Designing a minibinder against an HK97 gp10 family phage protein

This site poses a mixed chemical problem. The target, an HK97 gp10 family phage protein from Hyphomicrobiales, presents a strand edge with backbone groups available for hydrogen bonding, next to helices in which aromatic and aliphatic side chains lie among charged ones. A binder has to cover the greasy surface without leaving polar groups short of partners.

The target sequence: MANDGLDDLMKAFDRVKKAPRDAVLKALATSAESIASTQRALAPEDTGALKDSITVTLPGQSTPPYSQPGGNRVAGDNEVIITVGDTDTRYPHLVEYGTSKTDAQPFFWPGFRLQRKRAQQRIDRAGRKALRDAWDGKSSE

The starting minibinder, 81 residues long: MTVEEAIERAEEIQAEAARESDRPPFPELVLGLDDDGTAFIILRLYPARGGKTITYTFRFSLDGTDVEDVEVEVEDEEEEQ

In silico complex, binder last:
């Protein structure tokens, strides 16, 4: 009788360990796209290629060639990467920080700052929901 | 240091690199899970200086209350020619 309760608890622990990872990875991707979308909205409109170069790279995929800080980087199994730059847009820093001749038009840092708290909240919510759902799944039997 | 302070420091480092170089590396943003299943945000900066690449890595906890680590690596840019 004690083994039956322990076995059920161990099964719940296994679900709790695995389900949050998948849910959090999905939330990371959604959060990355929210950040990137905000960065695109802030980027100068007359630089449409710059906006298009803001890329979310999913696990196992490669960042664009010539993305900053270095292209063709393969995202690990547990990471999502936001990059700026590609073959058509190689100098995003000149837009972000300006030059001695042109004023800065920041988009990368403000886009990240505007969405950071929401991204954290989304990730937290997804993790907690996945834990709760995994734990509750036992009771439906 | 707070997450806001770490972000400001990272931005200052990149801004200084932009003043010191015609082609400073632009940062990337990583959202990830570590091997323990802890979610984190990483800002990676690659300012180059004098034939060297310096990598600054800022890692934040999922809840955003702490900067967990700042790592600095220096790599030679030998044979870049």
């Amino acid at each position: 009788m004690a083994n039956d309760g322990l076995d059920d608890l161990m099964k719940a622990f296994d679900r709790v360990k695995k389900a949050p990872r998948d849910a959090v990875l999905k939330a990371l991707a959604t959060s990355a796209e929210s950040i990137a979308s905000t960065q695109r909205a802030l980027a100068p409109e007359d630089t449409g290629a710059l906006k298009d170069s803001i890329t979310v790279t999913l696990p196992g995929q490669s960042t664009p060639p010539y993305s900053q800080p270095g292209g063709n980087r393969v995202a690990g199994d547990n990471e999502v990467i936001i990059t700026v730059g590609d073959t058509d847009t190689r100098y995003p820093h000149l837009v972000e920080y300006g030059t001695s001749k042109t004023d800065a038009q920041p988009f990368f840092w403000p886009g990240f700052r505007l969405q950071r708290k929401r991204a954290q909240q989304r990730i937290d919510r997804a993790g907690r929901k996945a834990l709760r759902d995994a734990w509750d799944g036992k009771s439906s039997e | 240091m707070t997450v806001e302070e770490a972000i400001e420091r990272a931005e200052e480092i990149q801004a200084e690199a932009a003043r010191e170089s015609d082609r400073p590396p632009f940062p990337e943003l990583v959202l990830g899970l570590d091997d323990d299943g802890t979610a984190f945000i990483i800002l990676r900066l690659y300012p180059a200086r004098g034939g060297k690449t310096i990598t600054y890595t800022f890692r934040f906890s999922l809840d955003g209350t702490d900067v967990e680590d700042v790592e600095v690596e220096v790599e030679d840019e030998e044979e870049e020619q």

Every structure here is computed, and every verdict on binding is a prediction from the modelled interface, not a measurement. Each candidate changes the binder and is compared with the baseline, meaning the best design so far.

The first candidate is Leu62→Asp, at a loop leucine that rests against target Gln120 and makes a backbone hydrogen bond to it. The modelled interaction gets stronger, and the change is kept. Local contacts do not explain why, since the aspartate gives up Gln120 and lies near the like charge of target Asp124. The benefit may arise elsewhere, as binder Leu31 now meets target Ile35, Ile82 and Ile123.

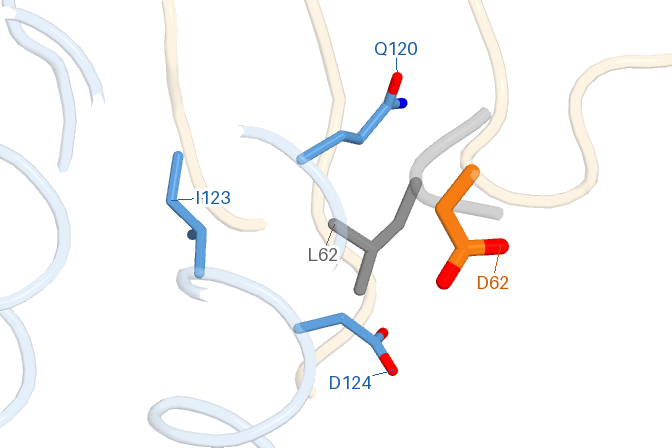
Leu62→Asp, with the old side chain in gray, the new one in orange, and target Gln120, Ile123 and Asp124 in blue. In every panel, a dashed line is a polar contact in that particular model; some don't hold up in repeat predictions, and the text doesn't count them.

Phe60→Ser replaces a nearby loop residue that touches target Phe112 and has a backbone hydrogen bond to Gln120. This is a better predicted binder and becomes the baseline. Serine hydrogen bonds to target Gln120 and Asp124, which suggests that a hydroxyl suits this polar stretch of helix better than a phenyl ring does.

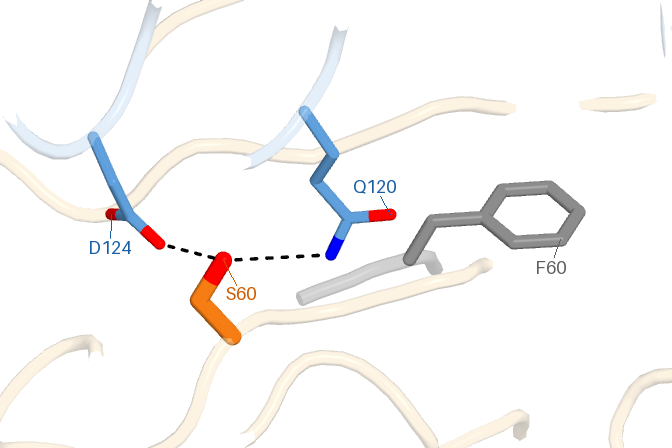
Phe60→Ser beside target Gln120 and Asp124, with the old binder laid onto the new pose.

Phe26→Ala falls in the loop before the binder's first strand, where the ring sits among target Gln68, Pro92, His93, Glu96 and Phe108. The modelled interaction gets weaker, so phenylalanine stays. Alanine reaches only Gln68, and a methyl group is probably too small to cover this patch.

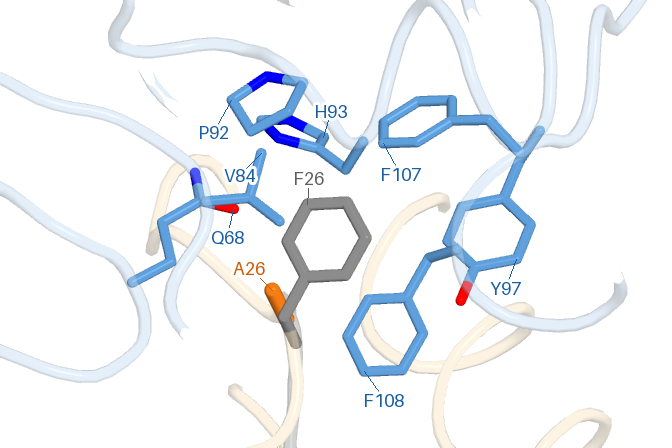
Phe26→Ala with target residues including Gln68, Pro92, His93 and Phe108.

Next door, Pro27→Tyr changes a residue lying against target Phe108 and Trp109. It is predicted to be severely damaging and is dropped. Tyrosine keeps both neighbours and adds target Val84 and His93, so extra contacts alone are no guide. Proline restricts the backbone, and losing it may unsettle the loop, which would fit binder Pro24 leaving target Pro69.

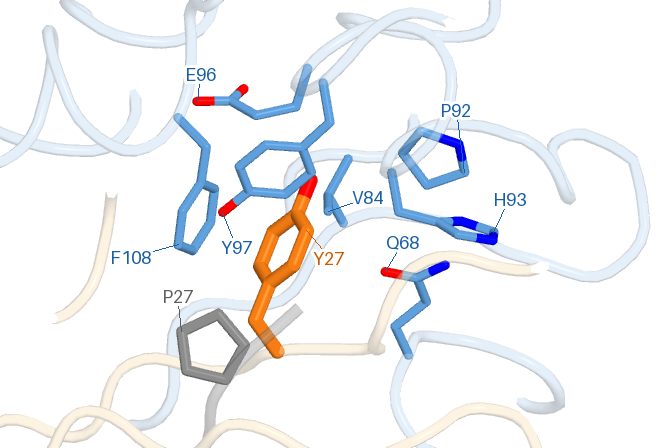
Pro27→Tyr with target residues including Val84, His93 and Phe108.

On the binder's second strand, Ile41→Trp alters a side chain in contact with target Phe112, Arg116 and Gln120. The result is a much poorer predicted binder, and the baseline stands. Tryptophan reaches target Ile35 and Ala119 and hydrogen bonds to Gln120, but loses Arg116. Its bulk may shift how the binder sits, since contacts also rearrange at binder Pro24 and Pro25.

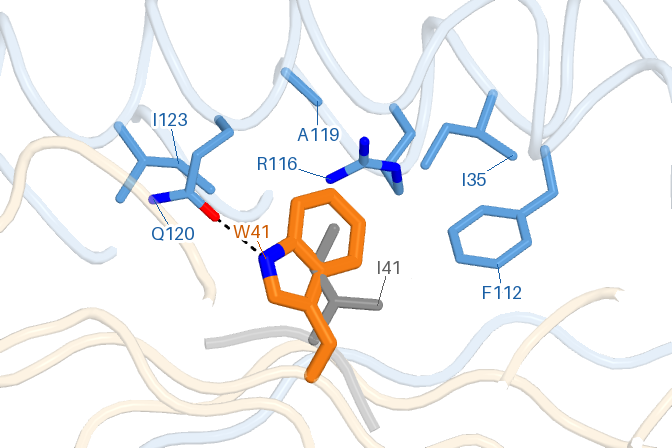
Ile41→Trp among target Ile35, Phe112, Arg116, Ala119, Gln120 and Ile123.

Pro27→Ser/Asp62→Thr/Gly64→Val combines three loop changes. In the baseline, the proline lies on target Phe108 and Trp109, the aspartate has a backbone hydrogen bond to target Arg128, and the glycine grazes target Asp124 and Arg128. The modelled interaction gets much weaker, and none is kept. Serine hydrogen bonds to target Tyr97 but loses Trp109, while threonine and valine only brush Arg128. A looser loop or the lost bond to Arg128 could be responsible.

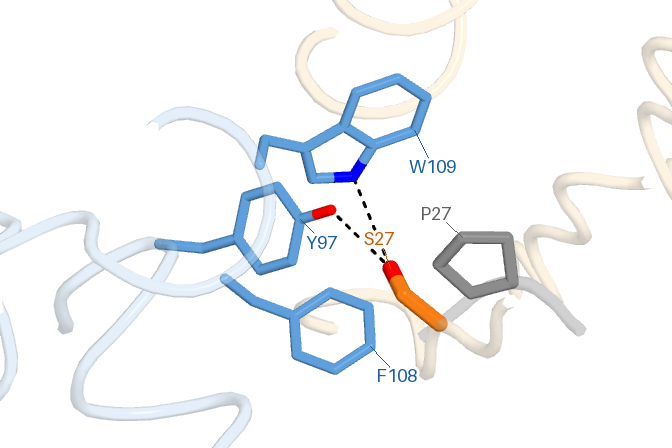
Pro27→Ser beside target Tyr97, Phe108 and Trp109.

In Leu43→Ala/Ala48→Tyr/Asp66→Glu, the second-strand leucine contacts target Trp109 and Phe112, while the two loop residues have no consistent target partner. The set is predicted to be highly damaging and is discarded. Alanine retains Trp109 but no longer reaches Phe112, and the loop positions remain unengaged. Thinner hydrophobic packing is a plausible cause, though the leucine change is not tested alone.

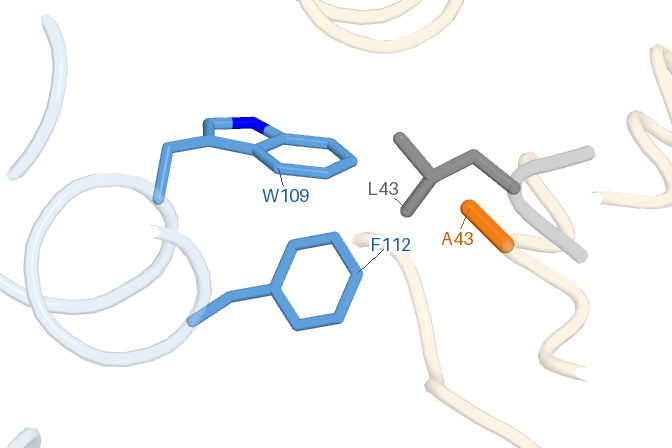
Leu43→Ala facing target Trp109 and Phe112.

Glu28→Ile/Leu29→Tyr/Leu33→Gln lies along the binder strand that pairs with the target. The glutamate touches target Pro69 and forms a salt bridge with Arg73. Binder Leu29 contacts target Ile82, Phe108 and Phe112, binder Leu33 contacts target Val24, Ile123 and Gly127, and their backbones bond to target Ile82 and Asn78 respectively. This candidate is a far poorer predicted binder and is set aside. Isoleucine cannot make the salt bridge, and glutamine keeps only Val24, losing the backbone bond. Tyrosine preserves its position's contacts and adds target Trp109. The losses on either side of it may explain the decline, although crowding by the ring is also possible.

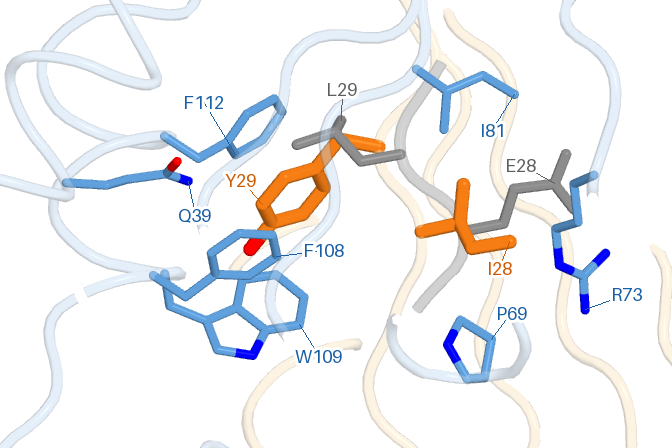
Leu29→Tyr and Glu28→Ile with target residues including Pro69, Arg73, Phe108, Trp109 and Phe112.

Glu11→Ser/Phe26→Leu/Leu29→Gln involves a helix glutamate that touches target Trp109 and pairs with Arg113, the ring on the target's Pro92 and His93 patch, and the leucine against target Ile82, Phe108 and Phe112. The combination is predicted to be tolerated, with no clear gain, so the baseline is unchanged. Serine hydrogen bonds to Arg113, and the new leucine covers much of the ring's old patch. Glutamine loses Phe112 but keeps the backbone pairing and hydrogen bonds to target Gln39. Each may roughly replace what it removes, or their effects may cancel.

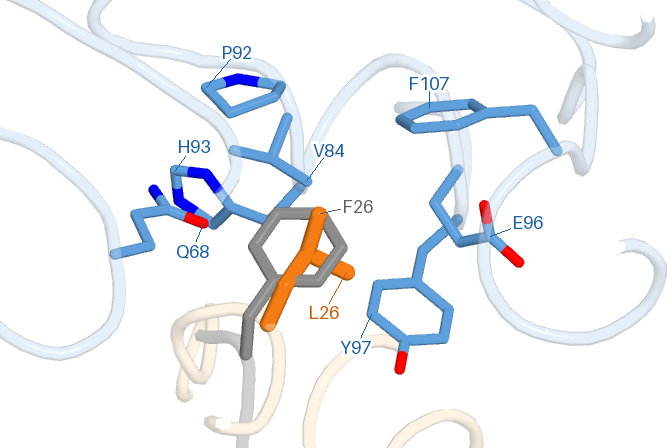
Phe26→Leu with target residues including Gln68, Val84, Pro92, His93 and Glu96.

Next is Gln14→Asn/Pro27→Leu/Val30→Ala. The helix glutamine rests on target Trp109, the proline on Phe108 and Trp109, and the strand valine on Glu79. The modelled interaction weakens sharply, and the set is dropped. Asparagine hydrogen bonds to target Tyr97, while leucine and alanine keep their predecessors' partners, so the direct contacts explain little. Binder Pro24 and Pro25 do lose target contacts, which hints at a disturbed loop.

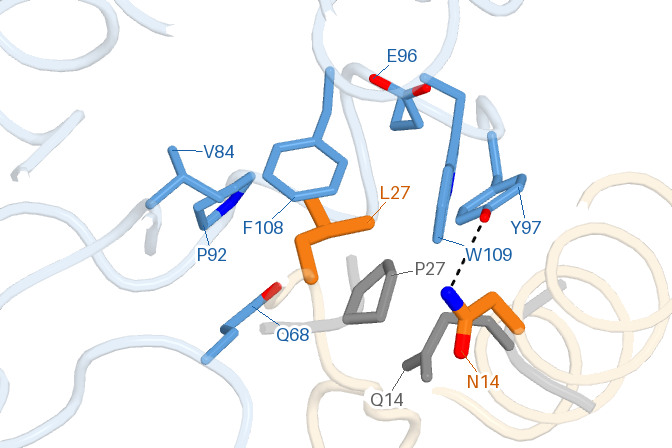
Pro27→Leu and Gln14→Asn near target Tyr97, Phe108 and Trp109, with the old binder laid onto the new pose.

Pro27→Tyr/Leu29→Trp/Ile41→Arg changes residues that between them cover target Ile82, Phe108, Trp109, Phe112, Arg116 and Gln120. It is a much poorer predicted binder and goes no further. The binder's placement is too uncertain for new contacts to be described. Large rings and a charge might overcrowd this mostly hydrophobic region, but that is conjecture.

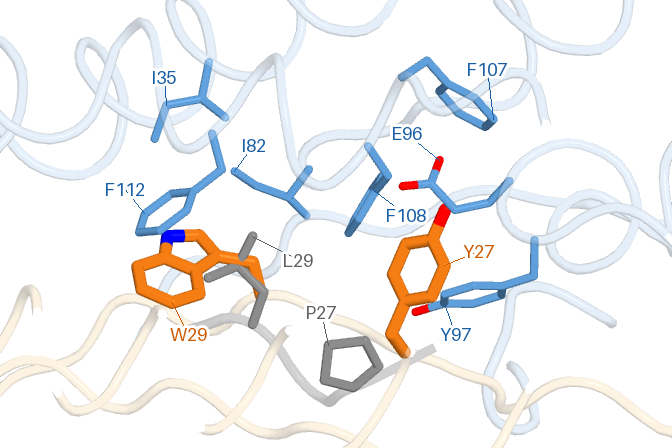
Leu29→Trp and Pro27→Tyr with target residues including Ile82, Tyr97, Phe108 and Phe112.

In Ala15→Glu/Phe26→Ile/Ala48→Tyr, the helix alanine touches target Tyr97, the phenylalanine lies among target Gln68, Pro92, His93, Glu96 and Phe108, and the loop alanine has no lasting contact. Together the changes are predicted to be advantageous, and all three enter the baseline. Isoleucine keeps the ring's partners, adding target Val84 and a backbone hydrogen bond to Gln68. Neither the glutamate nor the tyrosine engages the target steadily, but binder Gln14 now hydrogen bonds to target Tyr97 and binder Arg23 meets target Leu94. A better-seated loop is a reasonable inference, though no single change can take the credit.

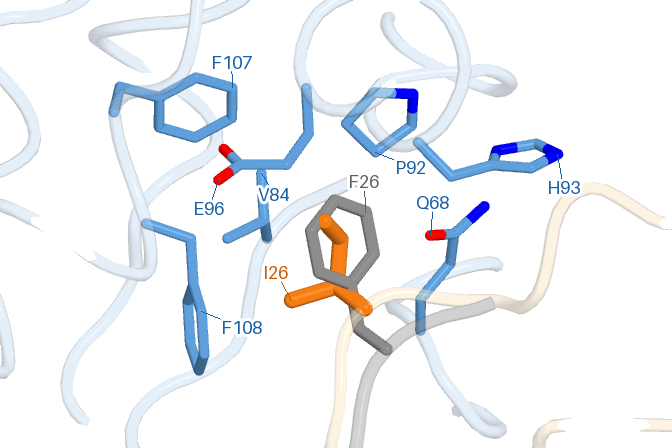
Phe26→Ile with target residues including Gln68, Val84, Pro92, His93 and Phe108.

Ser60→Phe restores the starting residue where serine hydrogen bonds to target Gln120 and touches Asp124. The modelled interaction gets weaker, so serine remains. The ring leans on Gln120 without a hydrogen bond, again suggesting a preference for a polar side chain.

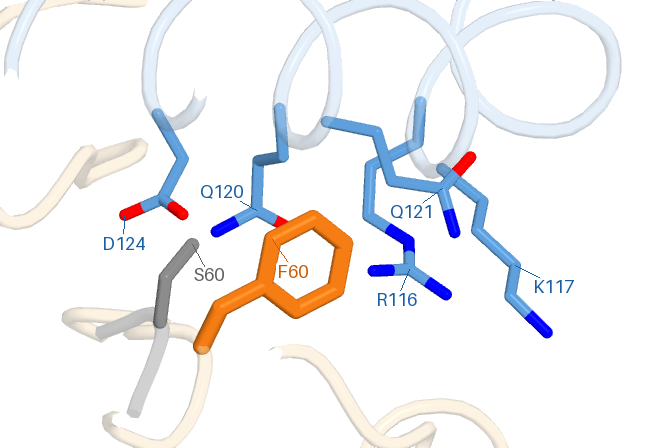
Ser60→Phe beside target Arg116, Lys117, Gln120, Gln121 and Asp124.

Pro27→Phe replaces the proline that still lies on target Phe108 and Trp109. The change is predicted to be very damaging and is not kept. Phenylalanine spreads over target Val84, His93, Glu96, Tyr97 and Phe108 but leaves Trp109, while binder Arg23 loses target Leu94, Gly98 and Thr99. As with tyrosine, the new contacts seem to come at the expense of the surrounding loop.

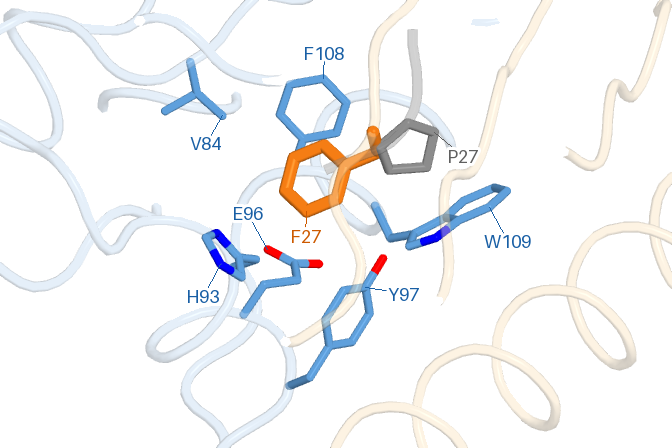
Pro27→Phe among target Val84, His93, Glu96, Tyr97, Phe108 and Trp109.

Ser60→His exchanges the serine beside target Gln120 and Asp124 for an imidazole. Predicted binding is about the same, and serine is retained. Histidine contacts target Gln120, Gln121 and Asp124 without serine's hydrogen bond, and binder Asp62 loses a salt bridge to target Arg128. Since this ring is tolerated where phenylalanine is not, polarity probably matters more than size or that particular bond.

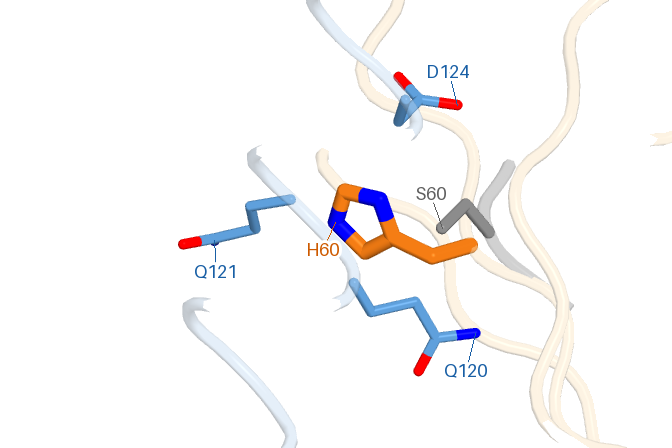
Ser60→His beside target Gln120, Gln121 and Asp124.

Glu11→Gln neutralises the helix residue that rests on target Trp109 and forms a salt bridge with Arg113. The modelled interaction is essentially unchanged, and the baseline keeps glutamate. Glutamine stays on Trp109 and hydrogen bonds to Arg113, as serine does, so a neutral polar partner appears sufficient.

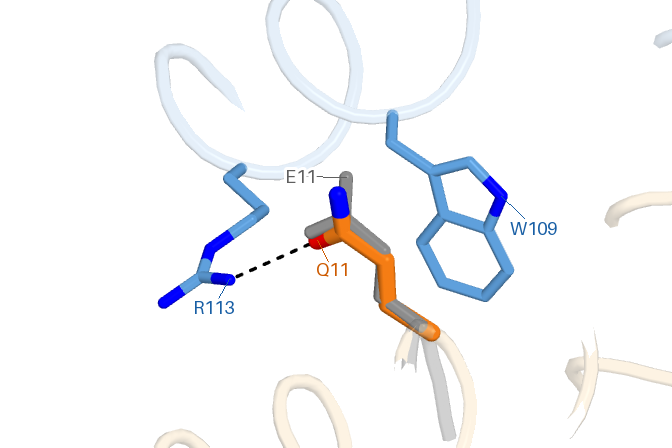
Glu11→Gln facing target Trp109 and Arg113.

The best design overall carries Ala15→Glu/Phe26→Ile/Ala48→Tyr/Phe60→Ser/Leu62→Asp. It is a far better predicted binder than the start, and its interface is modelled with confidence.

Its sequence: MTVEEAIERAEEIQEEAARESDRPPIPELVLGLDDDGTAFIILRLYPYRGGKTITYTFRSSDDGTDVEDVEVEVEDEEEEQ

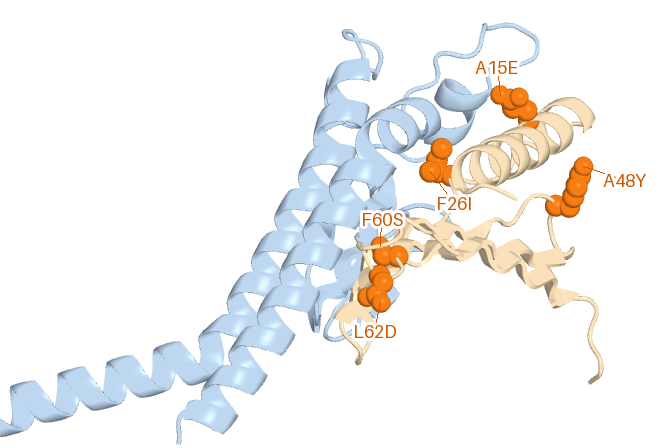
The whole final complex, with the target in pale blue, the binder in pale orange, and side chains that differ from the start as orange spheres.

For this target, the predictions favor a paired strand backed by moderately sized hydrophobic side chains. Binder Leu29, Leu31 and Leu33 make backbone bonds to target Ile82, Val80 and Asn78, and binder Glu28 pairs with target Arg73. Binder Ile7, Leu29, Ile41 and Leu43 cover the target's aromatic cluster of Phe108, Trp109 and Phe112. In the binder's adjoining loop, the models favor proline at 27 and a substantial hydrophobic residue at 26, with isoleucine in the best design.

Around that core, the predictions favor polar binder residues: serine or histidine at 60 near target Gln120 and Asp124, aspartate at 62 within reach of target Arg128, and glutamate or glutamine at 11 facing target Arg113. They argue against replacing binder Pro27, trimming position 26 to alanine, or putting tryptophan at 41 or phenylalanine at 60. Shortening binder Leu43 and giving up Glu28 or Leu33 also look unfavorable, though that evidence comes only from combined changes.